# Design review of a minibinder against a Rap1a immunity protein domain-containing protein

The target was a Rap1a immunity protein domain-containing protein from Erythrobacteraceae.

Target sequence: MRIGVTALGCALLASGAQLAAGPSEEVNAEQFYTTARQVEKKGALALFDKRTKVMQAQIKDAALSARAANAAATDRGSPHFCVPDAARKKGLNVQQVLNMLGGLGQPLRQRSTLQAAWLEALKKSYPCR

Starting binder sequence: QGGSFGLNILGLLGDEPDEEEVIAANMKQLEEAAEELKDDPEAMRKLTEMIREIEEDEDESENVKEIQKAEIERVKELIRELKAAQ

Co-folded model of the target and the binder:
């Protein structure tokens, strides 16, 4: 029975306004994609670009969120994506990340956060079965 | 000159990489950058400063500093050789 929860629910909603979204929820996927392609063109000079550190944090947050979402979906018996062990060990480089986002198409990236777009890219690149 | 520079992203497909994997990937990225930028003295100066900042990071544990010690010296030696070839 959740008898007292309704009154606390209102207080929790007010407190919930204090919850901050992660960095990948704060950036549009198309803006990330375009910026990342510009920085990538710099080659090794990208190491000195201020946006590099920000973008690394954003995509890392998206990856952590996708892993959590997939773990929850796996617990329900219906994973969102299925990464083969060989690919898991090999990982991704920047070109692969940007190619995966590029493969979604601009309309999807334009309407999506980086977090949502990255999950879609994983579902497309690593389908289960 | 792959698209790896500037967005070194580990662990995107699997478990979080351990400290040794992160250190190795970062040092490899610095080595590749040194080879690419060897003819740009200002870029090489900035790269040398980045390596010094990594080496002098007081927030890193002694274990991390020990793991990366040999790799940092290898990168510093590569940079010295590249500068001498100028």
């Amino acid at each position: 029975m959740r008898i007292g929860v309704t009154a606390l629910g209102c207080a929790l909603l007010a407190s919930g306004a204090q919850l901050a979204a992660g960095p990948s929820e704060e950036v549009n996927a198309e803006q990330f994609y375009t910026t990342a392609r510009q920085v990538e063109k710099k080659g090794a000079l990208a190491l000195f670009d201020k946006r590099t550190k920000v973008m690394q944090a954003q995509i890392k947050d998206a990856a952590l969120s996708a892993r959590a979402a997939n773990a929850a979906a796996t617990d329900r018996g219906s994973p969102h994506f299925c990464v083969p062990d060989a690919a898991r060990k090999k990982g991704l480089n920047v070109q692969q990340v940007l190619n995966m986002l590029g493969g979604l198409g601009q309309p999807l990236r334009q309407r999506s956060t980086l977090q949502a777009a990255w999950l879609e890219a994983l579902k497309k690149s690593y389908p289960c079965r | 000159q792959g698209g790896s520079f500037g967005l070194n992203i580990l662990g995107l497909l699997g478990d979080e990489p351990d400290e040794e994997e992160v250190i190795a990937a970062n040092m490899k990225q610095l080595e590749e950058a040194a080879e690419e930028l060897k003819d740009d003295p200002e870029a090489m100066r900035k790269l040398t400063e980045m390596i010094r900042e990594i080496e002098e990071d007081e927030d890193e544990s002694e274990n991390v500093k020990e793991i990366q010690k040999a790799e940092i010296e290898r990168v510093k030696e590569l940079i010295r050789e590249l500068k001498a070839a100028q």

None of these binders was made or assayed; all structures and binding outcomes were predictions.

1. As a result of F to L at position 5, L to V at position 12 and A to N at position 33, much of the binder's predicted affinity was lost. In the starting design, the first parent sequence, loop residue L12 lay against target I59, A63, L92 and W118, while F5 and A33 only grazed the target. The candidate could not be placed reliably. Valine may have been too short for that hydrophobic patch, but its effect was not isolated.

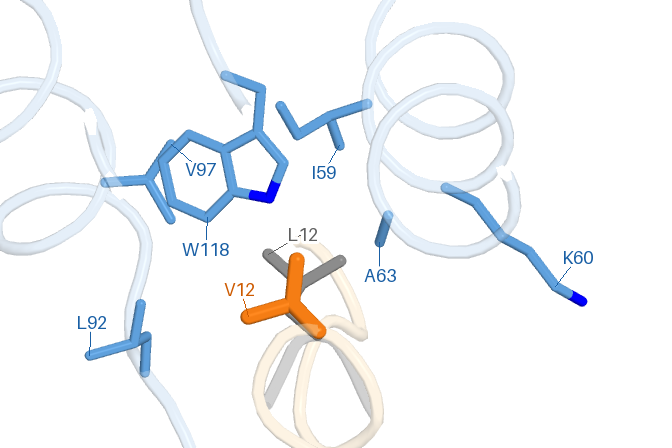
L to V at position 12, with the old side chain gray, the new one orange, and target I59, A63, L92 and W118 among the residues in blue. These views use one predicted model apiece and draw its polar contacts as dashes; the discussion ignores those that don't recur across predictions.

2. One would have expected the candidate with G to N at position 14, E to D at position 16 and E to P at position 36 to bind far more weakly than the parent sequence. Binder G14 had hydrogen-bonded through its backbone to target R67, E16 had formed salt bridges with target K60 and R67, and E36 had hydrogen-bonded to the backbone of target A44. No dependable complex emerged. A shorter acid in the loop or a proline in helix 1 could each have contributed.

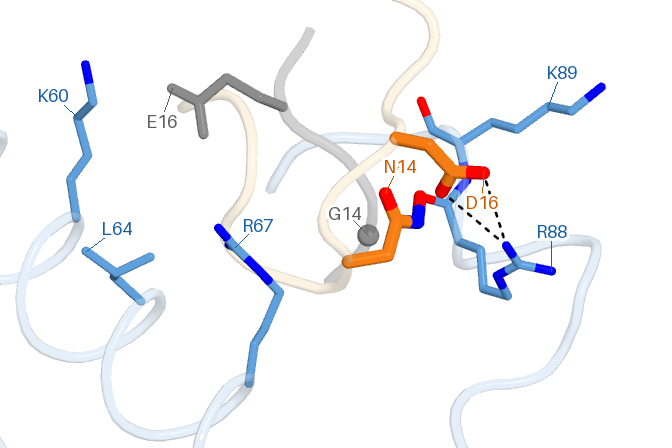
G to N at position 14 and E to D at position 16, with target K60, R67 and R88.

3. Relative to the parent sequence, G to H at position 6 was predicted to bind better. The binder's glycine had made a backbone hydrogen bond to target Q56, whereas histidine rested on target N93. Along the same loop, I9 gained packing against target Q56 and K60, and L13 left target G91. The benefit may have come partly from this reseating of the loop. This candidate became the parent sequence.

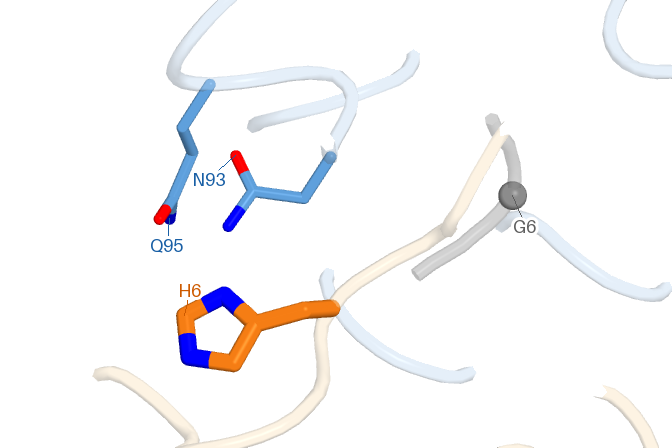
G to H at position 6, with target N93 and Q95 and the old binder overlaid on the new pose.

4. Against the target, D to T at position 15, D to N at position 18 and E to N at position 36 made for a far worse predicted binder. Binder D15 had brushed target R67, D18 had lacked a steady partner, and E36 had engaged target A44. The candidate had no trustworthy bound structure. Each substitution removed a negative charge, plausibly a drawback against a site rich in lysine and arginine.

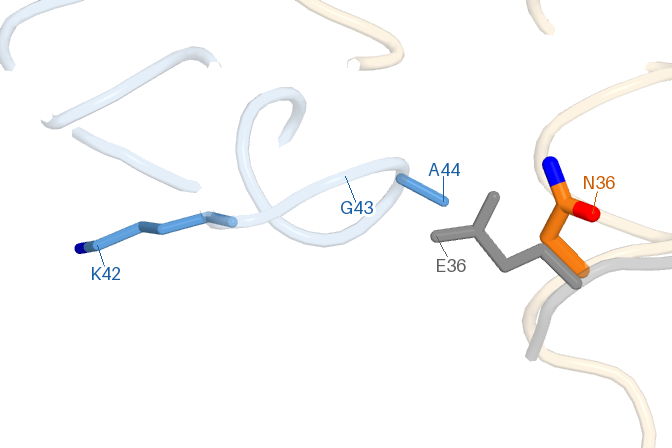
E to N at position 36, with target K42, G43 and A44.

5. For H to Y at position 6, E to L at position 36 and A to G at position 43, the modelled consequence was much worse binding. Binder Y6 traded target N93 for A46, L47 and V94, plus a backbone hydrogen bond to target Q56. Binder L36 still touched target A44 but could not hydrogen-bond through its side chain, and G43 may have destabilized helix 2. The new contacts, including a salt bridge from binder D15 to target R88, apparently did not compensate.

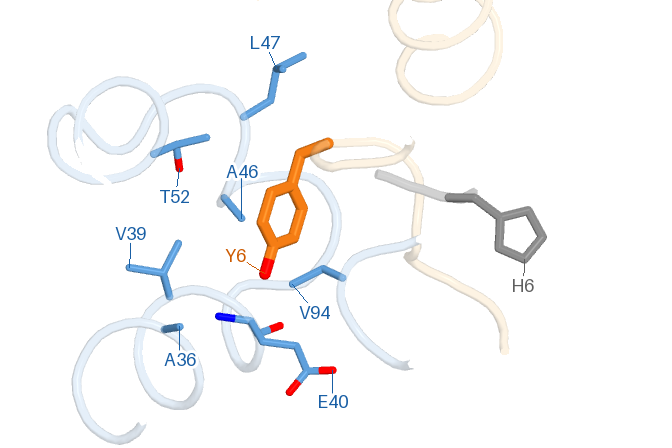
H to Y at position 6, with target A46, L47 and V94 and the old binder overlaid on the new pose.

6. As a result of E to K at position 36, computed affinity fell sharply. Lysine kept the packing against target A44 but lost the hydrogen bond to its backbone. Binder I9 also left target Q56 and K60, while L13 regained target G91. A positive charge near target K42 was probably unwelcome, and a preference for an acid here would also fit the earlier candidates carrying proline, asparagine and leucine.

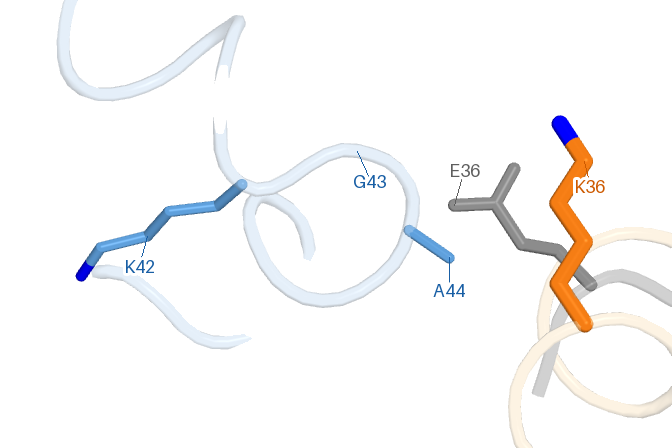
E to K at position 36, with target K42, G43 and A44.

7. The candidate with Q to R at position 29 and A to R at position 33 was expected to bind far more weakly than the parent sequence. On binder helix 1, Q29 had leaned on target L47, and A33 had skimmed target A44 and L47. No convincing pose was found. Long, positive side chains probably suited this nonpolar patch poorly, although neither arginine was tried alone.

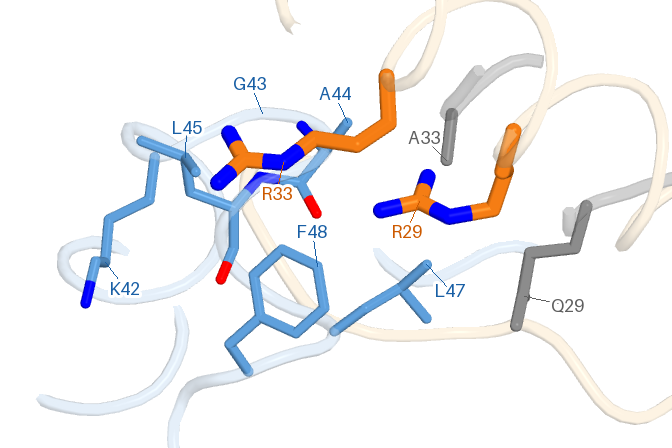
Q to R at position 29 and A to R at position 33, overlaid on the earlier pose, with target A44, L47 and F48.

8. Relative to the parent sequence, G to Y at position 14, E to D at position 16 and M to W at position 50 were together predicted to bind far worse. Binder Y14 kept its backbone bond to target R67 and reached R88, but D16 lost the salt bridge to target R67. Binder W50 held target F48 while giving up target L47. The pose moved, and binder I9 and L12 lost packing. Added bulk, a shorter acid or both may have been responsible.

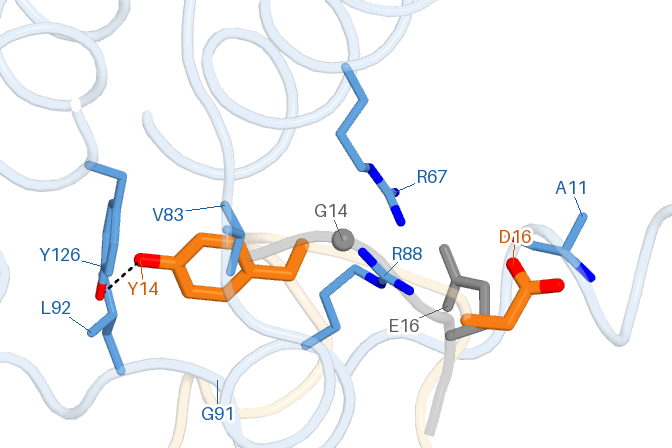
G to Y at position 14 and E to D at position 16, with target R67, R88 and Y126.

9. Against the target, L to V at position 47 made for a worse binder in the prediction. Both side chains reached from helix 2 to target F48, so the contacts did not explain the difference. Valine, being shorter and less suited to helices, may have supported that packing less well.

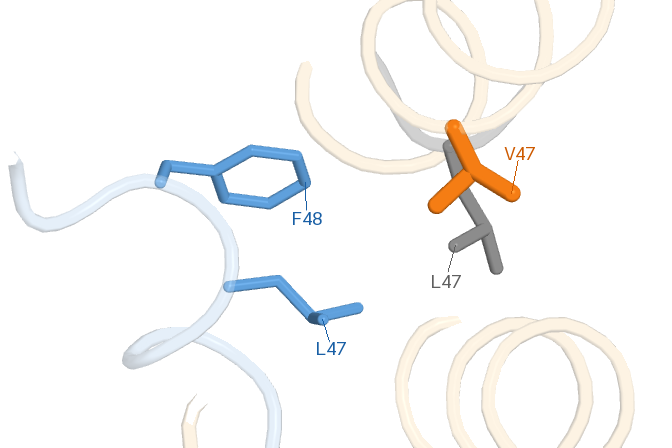
L to V at binder position 47, with target L47 and F48.

10. For E to L at position 58, the predicted consequence was that binding roughly held. This binder loop position had no lasting target contact with either residue, so the added hydrophobic surface apparently found nothing to cover. The substitution was not kept.

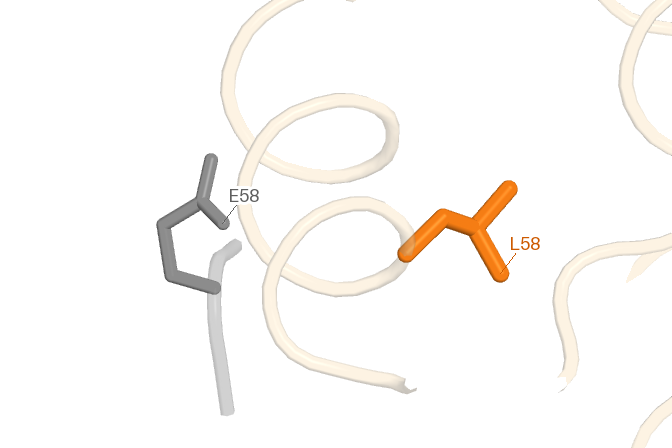
E to L at position 58, with the old binder overlaid on the new pose and no target residue near enough to draw.

11. As a result of N to L at position 8 and M to Y at position 50, a great deal of predicted affinity was lost. Binder L8 settled against target G91 and L92, where asparagine had made only glancing contacts. Binder Y50 kept target F48 but lost target L47, which binder L30 picked up, and binder K46 left target F48. Together with candidate 8, this suggested that aromatic rings fitted poorly at position 50, though neither case isolated the effect.

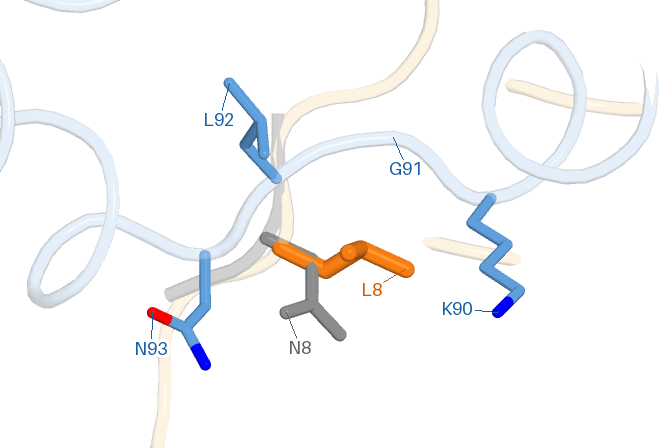
N to L at position 8, with target G91, L92 and N93.

12. One would have expected the candidate with S to K at position 4 and N to M at position 8 to bind more tightly than the parent sequence. Binder M8 lay along target G91, L92 and N93, and L10 gained a backbone hydrogen bond to target K60. Position 4 had no steady contact before or after. Flexible methionine fitting against the target loop was the likelier explanation, but the substitutions were not separated. Both entered the parent sequence.

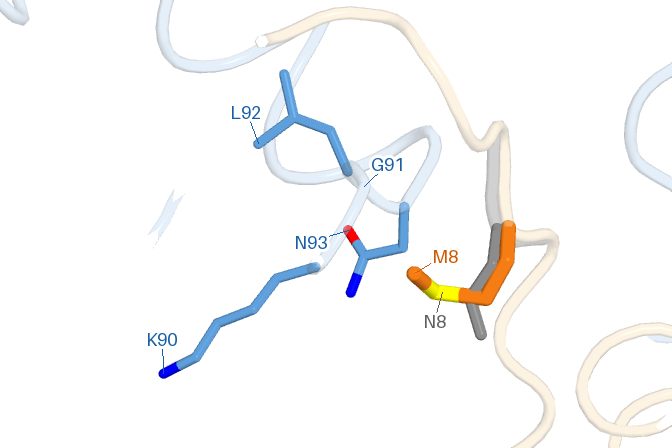
N to M at position 8, with target G91, L92 and N93.

13. Relative to the parent sequence, V to E at position 64 was predicted to bind about the same. Neither residue at this helix 3 position engaged the target consistently, which probably explained why the new charge mattered so little. The parent sequence stayed as it was.

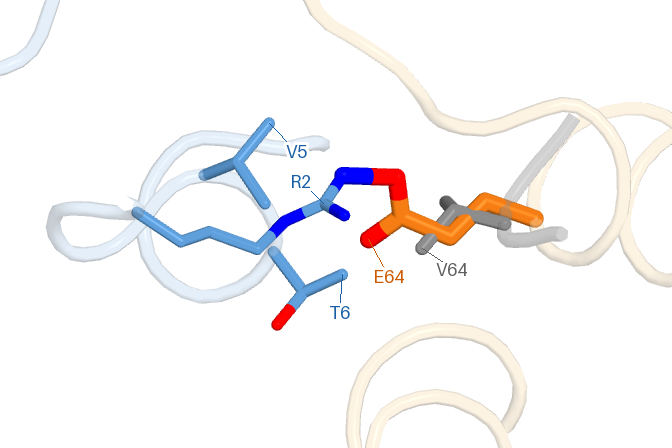
V to E at position 64, with target R2, V5 and T6.

14. Against the target, L to K at position 12 made for a far worse modelled binder. Leucine had nestled among target I59, K60, A63 and L92, whereas lysine found no stable contact. The binder shifted, and its H6, I9 and L10 lost contacts, although I9 picked up target V97. The patch probably could not bury a charge, and a need for a full-sized hydrophobic residue would also fit the valine in candidate 1.

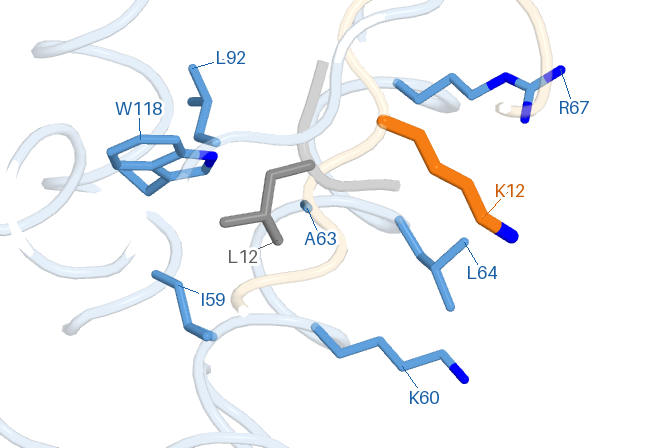
L to K at position 12, with target I59, K60, A63 and L92.

15. For Q to N at position 29, T to D at position 48 and V to E at position 64, the computed consequence was improved binding. Binder N29 met target L47, which Q29 had left in candidate 12; D48 had no steady partner, and E64 grazed target K53. In a shifted pose, binder G2 paired backbones with target A44, K4 reached target Q95, and F5 exchanged target A44 for E40. Binder H6 and L7 left target N93 and T52, respectively. E64 alone had been about neutral, so the gain presumably needed at least one other substitution. All three entered the parent sequence.

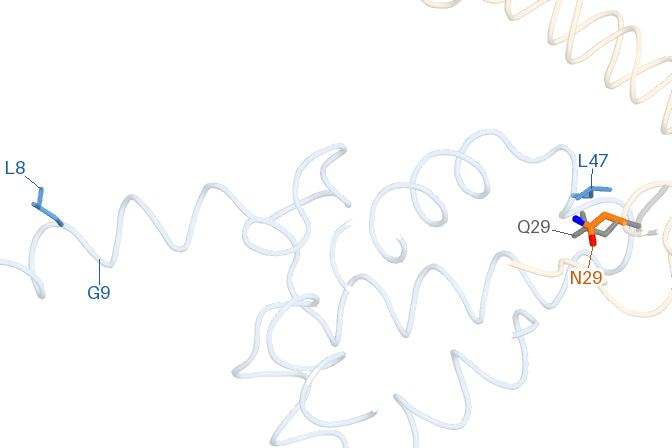
Q to N at position 29, with target L8, G9 and L47.

16. As a result of G to T at position 3, M to S at position 8 and L to W at position 13, predicted affinity was lost. Binder W13 added target V83, A87 and R88 to leucine's contacts with target L92 and Y126. However, S8 gave up methionine's packing, and around T3 the contacts that binder G2, K4 and F5 had just gained disappeared. These losses may have outweighed anything the tryptophan offered.

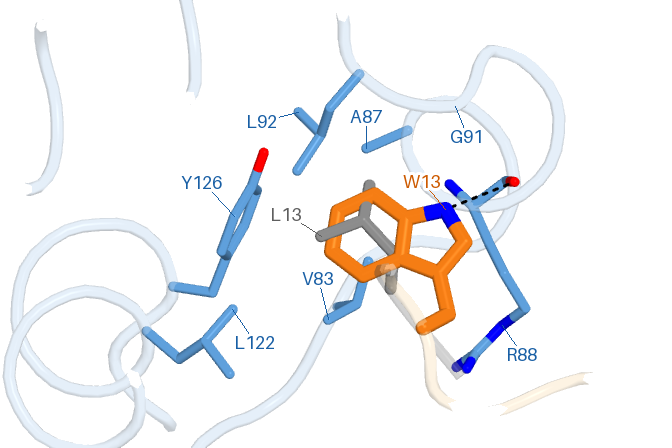
L to W at position 13, with target V83, A87, R88, L92 and Y126.

17. The candidate with L to F at position 7, G to W at position 14 and D to L at position 15 was expected to bind far more weakly than the parent sequence. Binder F7 still touched target V94 but lost the backbone pairing with it, and W14 exchanged target R67 for R88. Binder L15 forfeited aspartate's salt bridge and backbone bond to target R88. Larger nonpolar residues seemed a poor trade for these polar anchors, though no single cause was established.

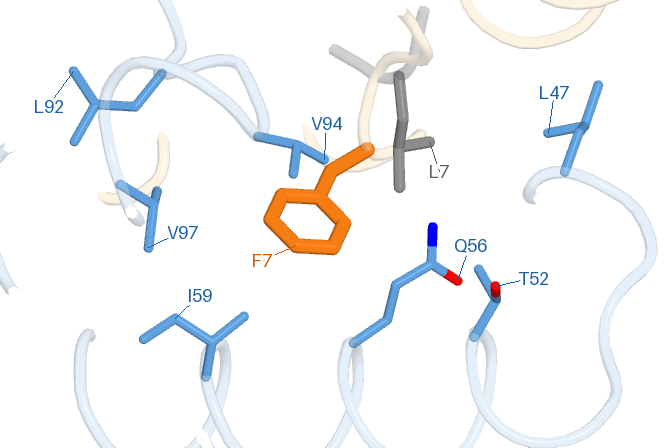
L to F at position 7, with target Q56, L92 and V94.

18. Relative to the parent sequence, F to H at position 5 was predicted to bind worse. Phenylalanine had sat among target E40, G43, A46, L47 and V94, with a backbone bond to target Q95. Histidine held none of these steadily, and binder G2 lost its bond to target A44, although E36 regained one. The more polar ring probably suited this largely hydrophobic site less well.

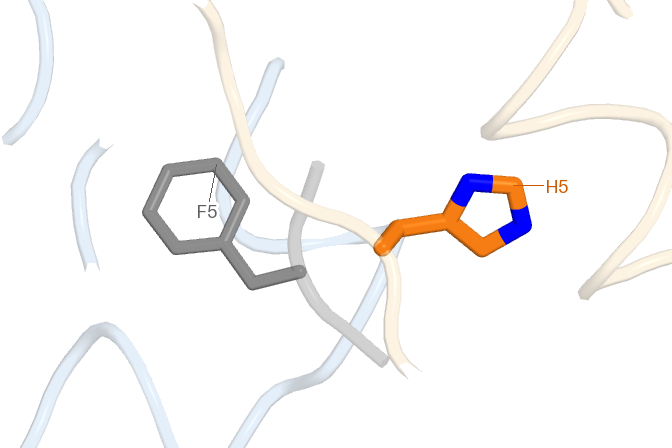
F to H at position 5, with the old binder overlaid on the new pose and no target residue near enough to draw.

The best design was candidate 15, which had a confidently modelled interface and was predicted to bind far better than the start. It carried S to K at position 4, G to H at position 6, N to M at position 8, Q to N at position 29, T to D at position 48 and V to E at position 64.

Final binder sequence: QGGKFHLMILGLLGDEPDEEEVIAANMKNLEEAAEELKDDPEAMRKLDEMIREIEEDEDESENEKEIQKAEIERVKELIRELKAAQ

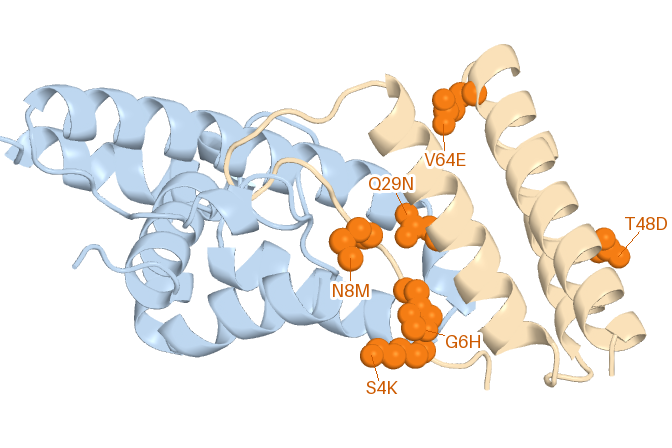
The whole final complex, with the target pale blue, the binder pale orange and the side chains that differ from the start as orange spheres.

The predictions favored a binder whose N-terminal loop laid hydrophobic side chains along the target. Single substitutions supported F5, near target A46, L47 and V94, and L12, near target I59, A63 and L92. Binder L7 and I9 paired backbones with target V94 and L92, while M8 and L13 added packing, and histidine was preferred to glycine at position 6. Further along, the favored design kept a small G14 and acidic D15 and E16 facing target R67 and R88, though that evidence came only from combined substitutions.

On the helices, the predictions favored glutamate at position 36 beside target A44, and leucine at 47 and methionine at 50 against target L45 and F48. They disfavored lysine at binder positions 12 and 36, histidine at 5 and valine at 47. Less certainly, they argued against arginine at 29 and 33, aromatic bulk at 14 and 50, and removing or shortening the acids at 15 and 16.